Designing an antibody Fv against a bacterial RidA family protein

This site on a bacterial RidA family protein poses an awkward chemical problem. It includes the end of a helix made of small residues, which offer little to grip beyond their backbone, and neighbouring stretches where charged and hydrophobic side chains mix. A binder has to cover that surface while compensating the polar groups it strips of water.

The target sequence is MEKQSVKAVSTKEAPAAIGPYSQGVVAGDFLFISGQLALDPKSGEFIDGDITAMTRQVIRNVKAIAQSAGGDLDKVVKTTLYLADMGDFGAVNEVYAQYFKGVLPARAVVQAAALPKGGRIEMEAIVKLT

The starting antibody Fv is VH: EVQLVQSGAEVKKPGESLKISCKGSGYTFTYYWIGWVRQMPGKGLEWMGIIFPNIDLTRYSPSFQGQVTISADKSITTAYLQWSSLKASDTAMYYCARTTKGYTARGIDLWGQGTLVTVSS VL: DIVMTQTPLSSPVTLGQPASISCRSSQSLLYRNGNNYLSWLQQRPGQPPRLLIYEASTRASGVPDRFSGSGAGTDFTLKISRVEAEDVGVYYCMQSAKLPYTFGGGTKVEIK

Modelled complex:
Amino acid sequence: MEKQSVKAVSTKEAPAAIGPYSQGVVAGDFLFISGQLALDPKSGEFIDGDITAMTRQVIRNVKAIAQSAGGDLDKVVKTTLYLADMGDFGAVNEVYAQYFKGVLPARAVVQAAALPKGGRIEMEAIVKLT
Amino acid sequence: EVQLVQSGAEVKKPGESLKISCKGSGYTFTYYWIGWVRQMPGKGLEWMGIIFPNIDLTRYSPSFQGQVTISADKSITTAYLQWSSLKASDTAMYYCARTTKGYTARGIDLWGQGTLVTVSS
Amino acid sequence: DIVMTQTPLSSPVTLGQPASISCRSSQSLLYRNGNNYLSWLQQRPGQPPRLLIYEASTRASGVPDRFSGSGAGTDFTLKISRVEAEDVGVYYCMQSAKLPYTFGGGTKVEIK
């Protein structure tokens, strides 16, 4: 039986990778999801809306990538949130709690000096597929 | 119509190879896991393994690891179960089965009609 | 592996009377998202298995309401409120909480 290789994952249901990275990479039982911004998957542009709407879009993008590899949000074991302003954490956390329930993923939240494209929130995730 | 259609019954001798197929139609094949289940004559159901065809991610039950090969060809929406050397004890009905979209706890929502494999000298 | 224990092995039932099938798992099937990943399958004679109940208590599409599932954690029950001739067959519980997926040993329902 041949060993599992490292495999890139992509889906049109999440914003396209527009640089030297993959939307996600599968290695063994784990999927590593690239940092997601609040971009509309179709247009590739930031959605219109407040931090609550942005947080929903970020999580939807993570979910779409997870599903393309045979997982879903209930298989996420680790998240890292990057905020442009820690003052947004309360609102971000309220939305986050709507999507992650039960035994919760391990989580880090940090304020960044800047995010790509001037974003306000970015999330990366690790999924255990099996 | 959403369905899994399996290849026809097989009669084989010990030591021969065999590859049976399971074709999915009426749905987006690459969004679902496909599993294989064995039912020996007069016995219950045994989970053999599972594949996510979009990325060829496979996992086997420990009892079947190294005994069979599960594969898929997403271009023709087909999953396969393969033996390199059949044994008489492989005589059984084999089912393919689809999970719900994504990795899912909703269980198996679609079953193939089964493929009877008979291995005798 | 999670061991699934089904009782009874055989359930002869008079037409129109209820039947009850028990399934116990060696580990909790309560998943981190709050769902119990237990399914009930029906296999009529000469046919492939068919999904009846998923997530312990939710009926699959097209399944008559005389079938109901209940339970949580490690103890689950399938009930048929009024057994009909078409309900003859073998019933299996199955867990999908952890790979490998595992089945109960089956319960044969038959008309006496």
């Amino acid at each position: 039986m041949e060993k599992q290789s490292v495999k890139a994952v992509s889906t049109k249901e999440a914003p396209a990778a527009i640089g030297p990275y993959s939307q996600g990479v599968v290695a063994g039982d784990f999927l590593f999801i690239s940092g997601q911004l609040a971009l509309d998957p179709k247009s590739g542009e930031f959605i219109d809306g407040d931090i609550t709407a942005m947080t929903r879009q970020v999580i939807r993008n993570v979910k779409a990538i997870a599903q393309s590899a045979g997982g879903d949000l209930d298989k996420v074991v680790k998240t890292t949130l990057y905020l442009a302003d820690m003052g947004d954490f309360g609102a971000v956390n309220e939305v986050y709690a709507q999507y992650f329930k039960g035994v919760l993923p391990a989580r880090a939240v940090v304020q960044a000096a800047a995010l790509p494209k001037g974003g306000r929130i970015e999330m990366e995730a690790i999924v255990k597929l099996t | 119509e959403v369905q899994l259609v399996q290849s026809g019954a097989e009669v084989k001798k010990p030591g021969e190879s065999l590859k049976i197929s399971c074709k999915g139609s009426g749905y987006t094949f690459t969004y679902y896991w496909i599993g294989w289940v064995r039912q020996m004559p007069g016995k219950g159901l045994e989970w053999m393994g599972i594949i996510f065809p979009n990325i060829d991610l496979t996992r086997y039950s420990p009892s079947f690891q190294g005994q069979v090969t599960i594969s898929a060809d997403k271009s023709i929406t087909t999953a396969y179960l393969q033996w390199s050397s059949l044994k008489a004890s492989d005589t059984a009905m084999y089912y393919c089965a689809r999970t719900t979209k994504g990795y899912t706890a909703r269980g198996i929502d679609l079953w193939g009609q089964g493929t009877l494999v008979t291995v005798s000298s | 592996d999670i061991v699934m224990t089904q009782t009874p092995l055989s359930s002869p039932v008079t037409l129109g009377q209820p039947a009850s099938i028990s399934c116990r798992s060696s580990q909790s099937l309560l998943y981190r998202n709050g769902n119990n990943y237990l399914s009930w399958l029906q296999q009529r004679p000469g046919q492939p298995p068919r999904l009846l109940i998923y997530e312990a208590s939710t009926r699959a599409s097209g399944v008559p309401d005389r079938f109901s599932g209940s339970g949580a954690g490690t103890d689950f029950t399938l009930k048929i409120s009024r057994v009909e001739a078409e309900d003859v067959g073998v019933y299996y519980c199955m867990q999908s909480a952890k790979l490998p997926y595992t089945f109960g040993g089956g319960t044969k329902v038959e008309i006496k």

All structures and binding outcomes here are computational estimates, and none has been measured. Numbering is sequential along each chain, with no antibody scheme, and I label the binder's residues heavy or light. Each design is built on the best so far, the working design, which at first is the starting Fv.

The first design swaps heavy W to H at position 33, heavy R to S at 59, light Y to K at 31 and light N to H at 33. The tryptophan hydrogen-bonds to the backbone of target G70, the arginine engages target G28, D29 and T130, and both light residues lie against target D74. The swaps are predicted to destabilize the complex greatly and are dropped. No reliable pose emerges, perhaps because both chains lose footholds at once.

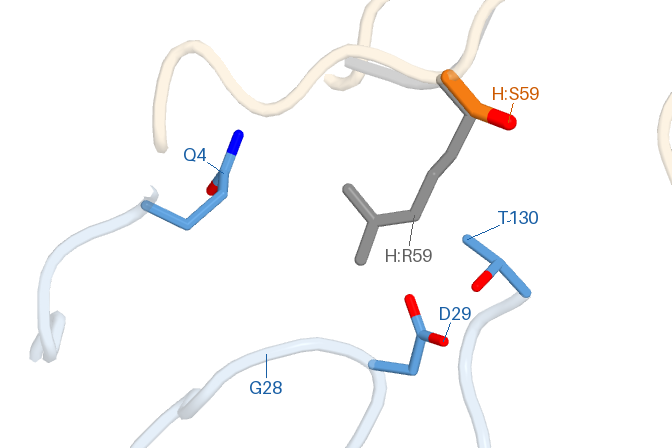
Heavy R to S at position 59 is shown near target G28, D29 and T130, with the old side chain gray, the new one orange and the target's residues blue. Dashes in these pictures mark polar contacts in a single prediction; only those that persist from model to model count as bonds in the text.

Next come heavy W to Q at position 33, over target G70, and light R to W at 32, where the arginine bonds to the backbone of target V76 and V103. I'd call this pair a predicted loser for binding, so the start stands. The placement is uncertain, but glutamine lacks the broad ring, and tryptophan probably cannot reproduce arginine's spread of hydrogen bonds.

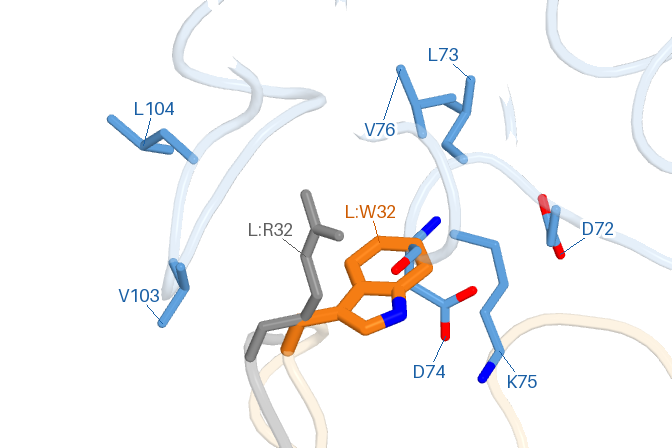
Light R to W at position 32 is shown with target D74, V76 and V103.

Another design pairs heavy W to N at position 33 with light Y to R at 37, replacing the ring on target G70 and a hydrogen bond partner of target D74. This change sharply decreases the binder's predicted affinity and is set aside. Arginine could in principle pair with aspartate, but there is no dependable model to show whether it does.

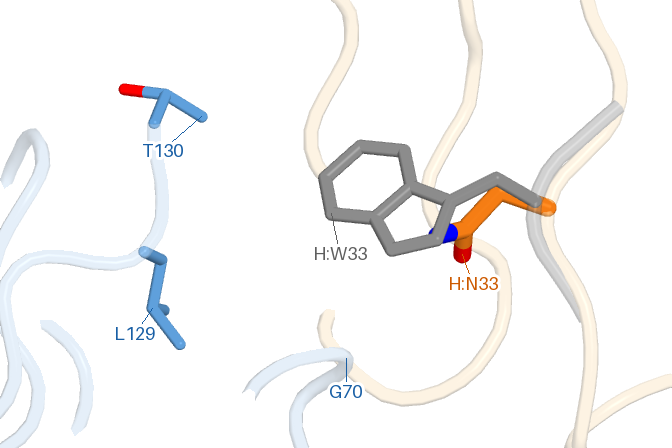
Heavy W to N at position 33 appears beside target G70, L129 and T130.

In the heavy chain, take R to Q at position 59 and Y to T at 103. The arginine forms a salt bridge with target D29, while the tyrosine only grazes target D72 and K75. With these swaps, the computed verdict is severe impairment, and neither is kept. Lacking a trustworthy pose, I can only suspect the lost positive charge.

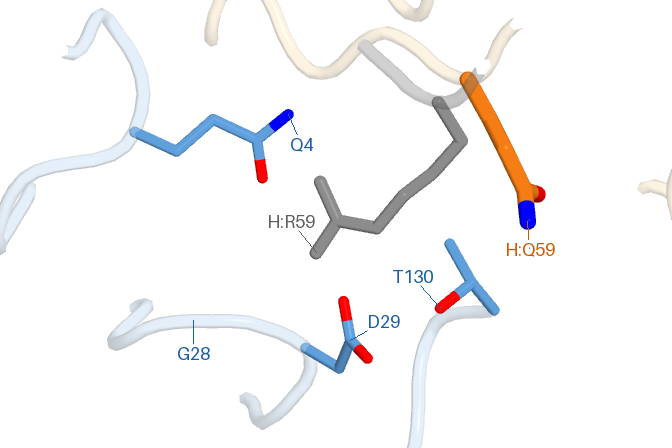
Heavy R to Q at position 59 is drawn with target G28, D29 and T130.

The next design swaps heavy I to F at position 55 and heavy T to N at 58. The isoleucine rests on target A69 and bonds through its backbone to target K7; the threonine has no lasting contact. Afterward the binder shows a large predicted loss in affinity, so the start remains. The geometry is unresolved, though phenylalanine may be too bulky here.

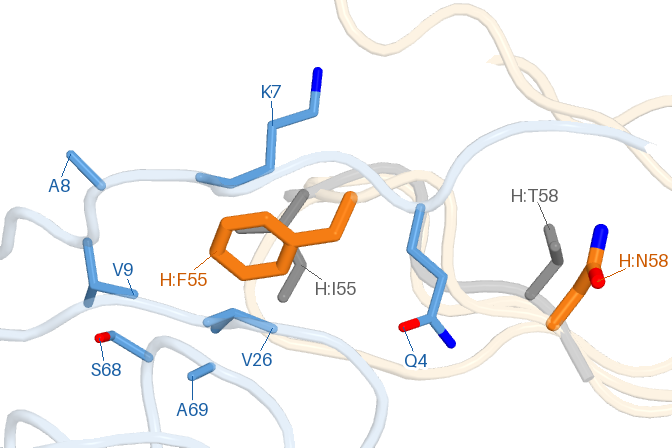
Heavy I to F at position 55 and T to N at 58 are shown near target K7, V9 and A69.

Now heavy W to Y at position 33 joins three light swaps: Y to W at 31, Y to N at 37 and L to N at 99. The original tryptophan covers target G70, both tyrosines meet target D74, and the leucine touches target T130. The set is predicted to destabilize the complex and is discarded. No clear pose results, and keeping an aromatic ring at heavy 33 is apparently insufficient in this company.

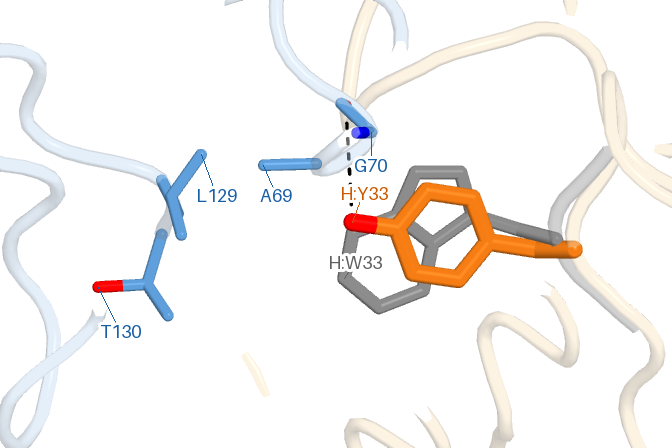
Heavy W to Y at position 33 is shown with target A69, G70 and T130.

Four heavy swaps follow: T to A at position 30, Y to K at 32, D to G at 56 and K to H at 101. Only the aspartate has a steady contact, from its backbone to target K7. I'd call the set a predicted winner, and it becomes the working design. Heavy H101 lies against target K75 and bonds to the backbone of target L129, while heavy Y31 settles onto target Q67 and S68. Heavy 56 gives up its bond, and light N33 and Y37 lose contacts with target D74. The Fv may be leaning toward its heavy chain, but no single swap can take the credit.

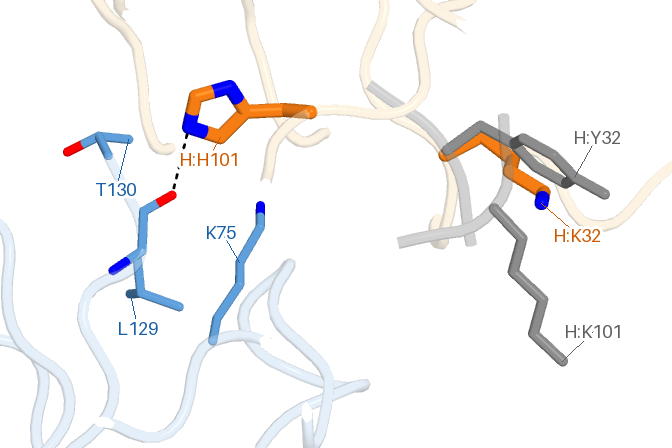
Heavy K to H at position 101 and Y to K at 32 appear with target K75, L129 and T130.

From there we try heavy F to E at position 52 and heavy H to M at 101. The phenylalanine covers target S68, A69 and G70, and the histidine meets target K75 and L129. The change greatly decreases modelled affinity and is not retained. The pose is unsettled, but a carboxylate would likely sit poorly against the carbonyls at a helix end.

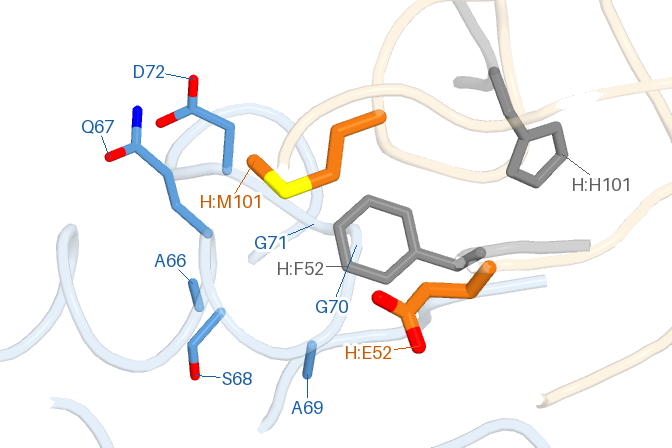
Heavy H to M at position 101 and F to E at 52 are drawn near target S68, A69 and G70.

The next pair is heavy T to H at position 100 and light N to D at 33, neither of which now holds the target steadily. The predicted verdict for binding is impairment, so the working design stands. Heavy H100 finds no partner, and light D33 sits close to target D74, making repulsion between the acids a plausible cause.

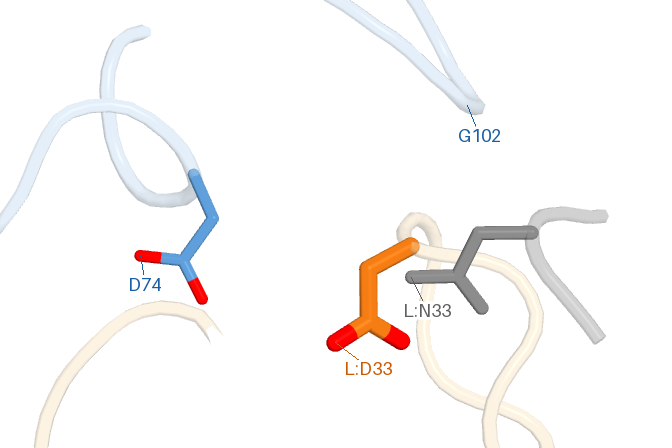
Light N to D at position 33 is shown beside target D74 and G102.

Then come heavy F to L at position 52, over the target's helix end, and heavy L to I at 57, against target L129. After these swaps, expected affinity falls far below the working design's, and both are dropped. No convincing pose is found. Both positions stay hydrophobic, which suggests that shape matters at one or both.

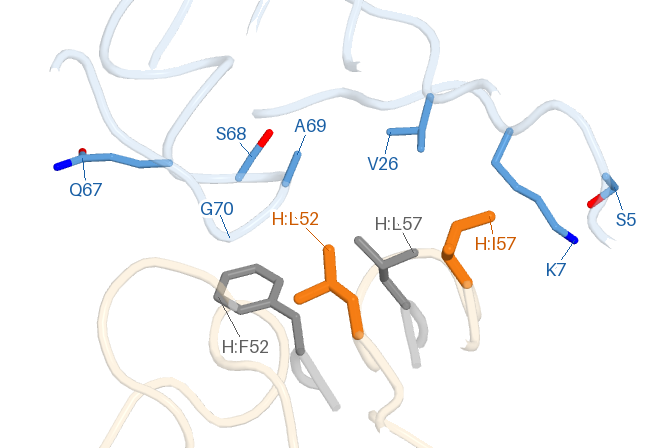
Heavy F to L at position 52 and L to I at 57 appear with target V26, S68, A69 and G70.

A broader design swaps heavy F to L at position 52, N to Y at 54 and Y to K at 103, plus light L to K at 99. The old residues touch, respectively, the target's helix end, S68 backbone, D74 and T130. The complex is predicted to be strongly destabilized, and nothing carries forward. Without a reliable structure, I cannot separate lost packing from the cost of added charges.

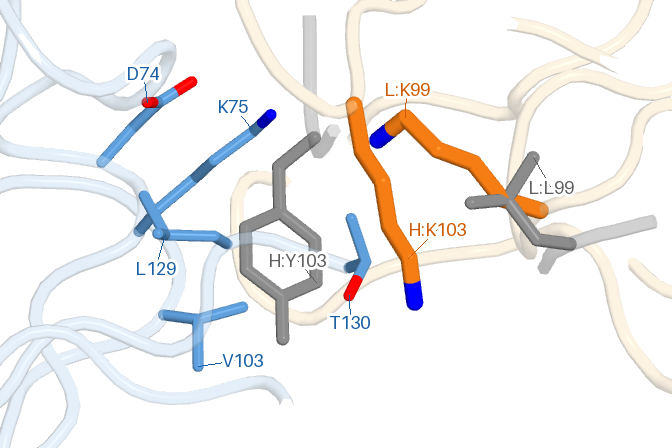
Heavy Y to K at position 103 and light L to K at 99 are shown with target D74, K75 and T130.

Consider heavy W to Q at position 33 with heavy N to S at 54. The old side chains bond to the backbone of target G70 and S68, respectively, and the tryptophan now also touches target T130. I'd call this a predicted loser by a wide margin, leaving the working design in place. Both replacements can hydrogen-bond, so reach or packing may be lacking, though no firm pose confirms it.

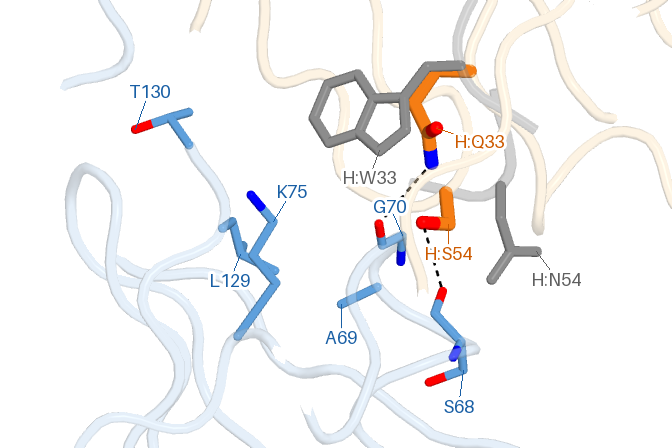
Heavy W to Q at position 33 and N to S at 54 are drawn with target S68, G70 and T130.

Another heavy set is F to K at position 52, L to V at 57, H to F at 101 and G to Y at 102. The phenylalanine covers the target's helix end, the leucine and histidine meet target L129, and the histidine and, faintly, the glycine touch target K75. The change steeply decreases predicted affinity and is rejected. The model gives no secure placement, so the cause stays open.

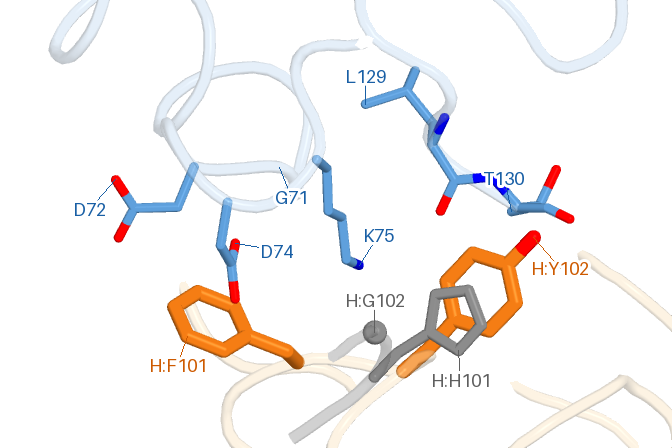
Heavy H to F at position 101 and G to Y at 102 appear near target D74, K75 and L129.

Next are heavy R to H at position 59, replacing the partner of target G28, D29 and T130, and heavy T to Y at 104, which has no regular contact. If these go in, the computed verdict is weaker binding, so they stay out. Heavy H59 merely brushes target T130, heavy W33 loses its packing there, and heavy Y104 adds no contact. Histidine is probably too short and too weakly charged to replace arginine.

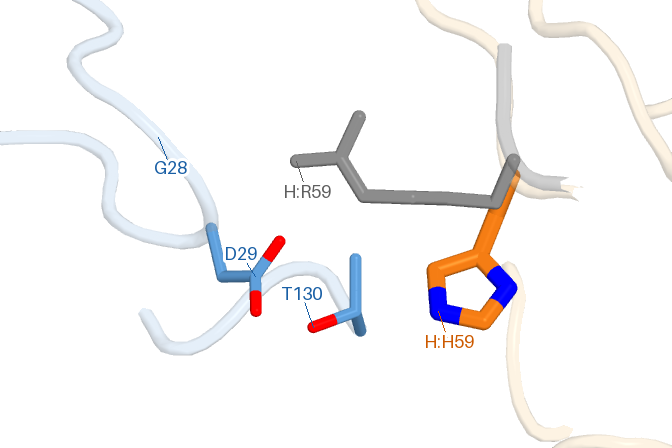
Heavy R to H at position 59 is shown with target G28, D29 and T130.

In the light chain, we swap Y to A at position 37 and A to L at 97, both currently without steady target contact. The binder shows a predicted gain in affinity, and this becomes the working design. Neither new residue engages the target, but light Y31 regains packing against target D74. Redistributing bulk may let the light loops settle differently.

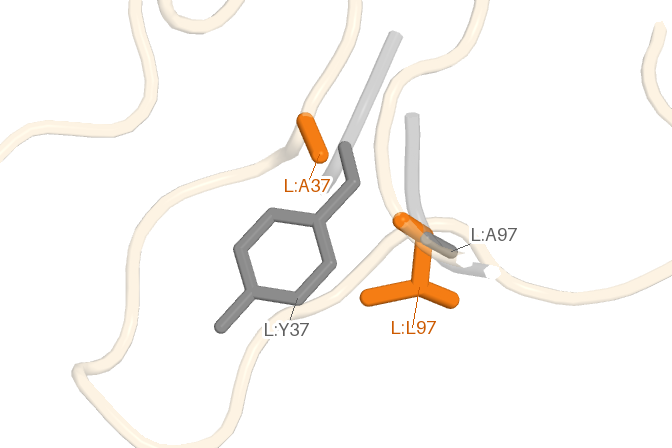
Light Y to A at position 37 and A to L at 97 are shown, with no target residue close enough to draw.

Now take heavy G to D at position 56, restoring the original residue, and heavy H to D at 101. The glycine skims target K7, and the histidine rests on target K75. The pair leaves predicted stability about unchanged and is not adopted. Heavy D56 recovers its backbone bond to target K7, but heavy D101 has no steady partner and heavy L57 leaves target L129. These effects may cancel, or each may matter little.

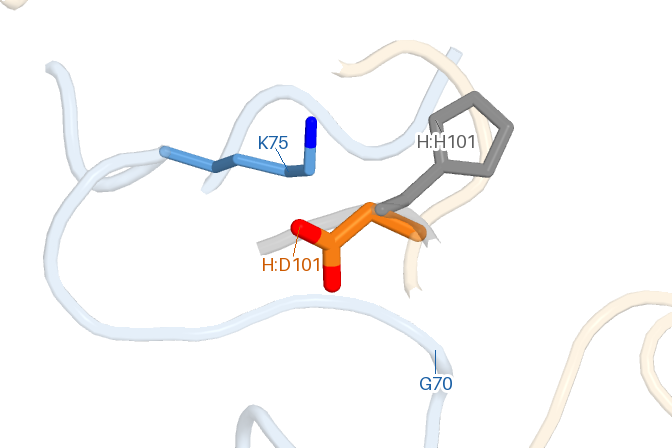
Heavy H to D at position 101 appears with target G70 and K75.

The next design swaps heavy T to S at position 99 and heavy T to G at 104, both in the third heavy loop and neither steadily touching the target. I'd call this a large predicted winner, and it becomes the working design. The new residues still make no lasting contact, but heavy Y103 now lies against target K75, bonds to it through its own backbone, and bonds to the backbone of target K128. Heavy I55 loses its backbone bond to target K7. Removing branched side chains plausibly frees the loop to seat the tyrosine, though the two swaps cannot be separated.

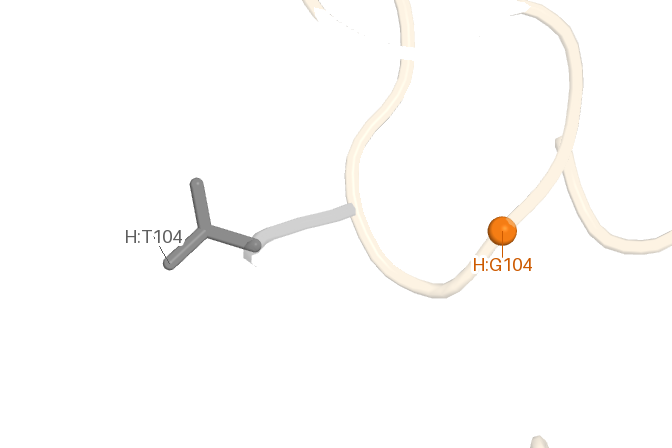
Heavy T to G at position 104 is shown, with no target residue near enough to include.

That design is the best overall, with a confidently modelled interface and predicted binding far better than the start's. It carries heavy A30, K32, G56, S99, H101 and G104, and light A37 and L97.

Its sequence is VH: EVQLVQSGAEVKKPGESLKISCKGSGYTFAYKWIGWVRQMPGKGLEWMGIIFPNIGLTRYSPSFQGQVTISADKSITTAYLQWSSLKASDTAMYYCARSTHGYGARGIDLWGQGTLVTVSS VL: DIVMTQTPLSSPVTLGQPASISCRSSQSLLYRNGNNALSWLQQRPGQPPRLLIYEASTRASGVPDRFSGSGAGTDFTLKISRVEAEDVGVYYCMQSLKLPYTFGGGTKVEIK

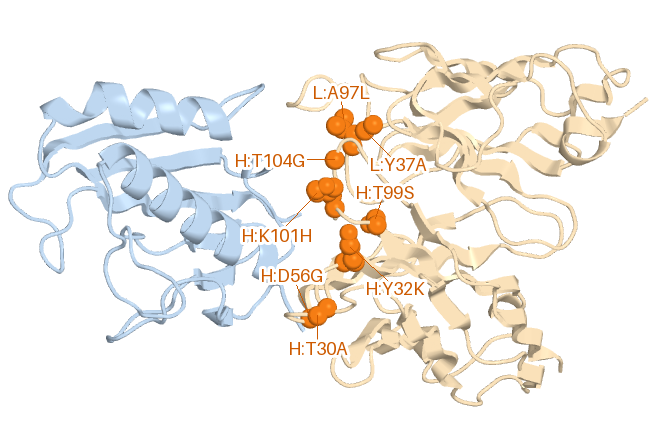
The whole final complex is shown with the target pale blue, the binder pale orange and the side chains that differ from the start as orange spheres.

For this target, the predictions favor broad aromatic rings at heavy W33 and F52 over the small residues from target S68 to G70, with heavy W33 and N54 bonding to the backbone and heavy Y31 alongside. They favor aliphatic packing from heavy I55 on target K7, V9 and A69, heavy L57 on target L129, and light L99 on target T130. Arginine suits heavy 59, reaching target G28, D29 and T130 despite nearby target K3, and light 32, bonding to the backbone of target D74, V76 and V103. Tyrosines complete the interface, light Y31 at target D74 and heavy Y103 across target K75 and K128 to T130.

The predictions argue against replacing heavy W33, F52 or R59, even with similar residues, and against putting an acid beside target D74, although every swap came in a group. The computed gains come from keeping those anchors and adjusting loop residues that have little direct contact, most strikingly with smaller residues in the loop carrying heavy Y103.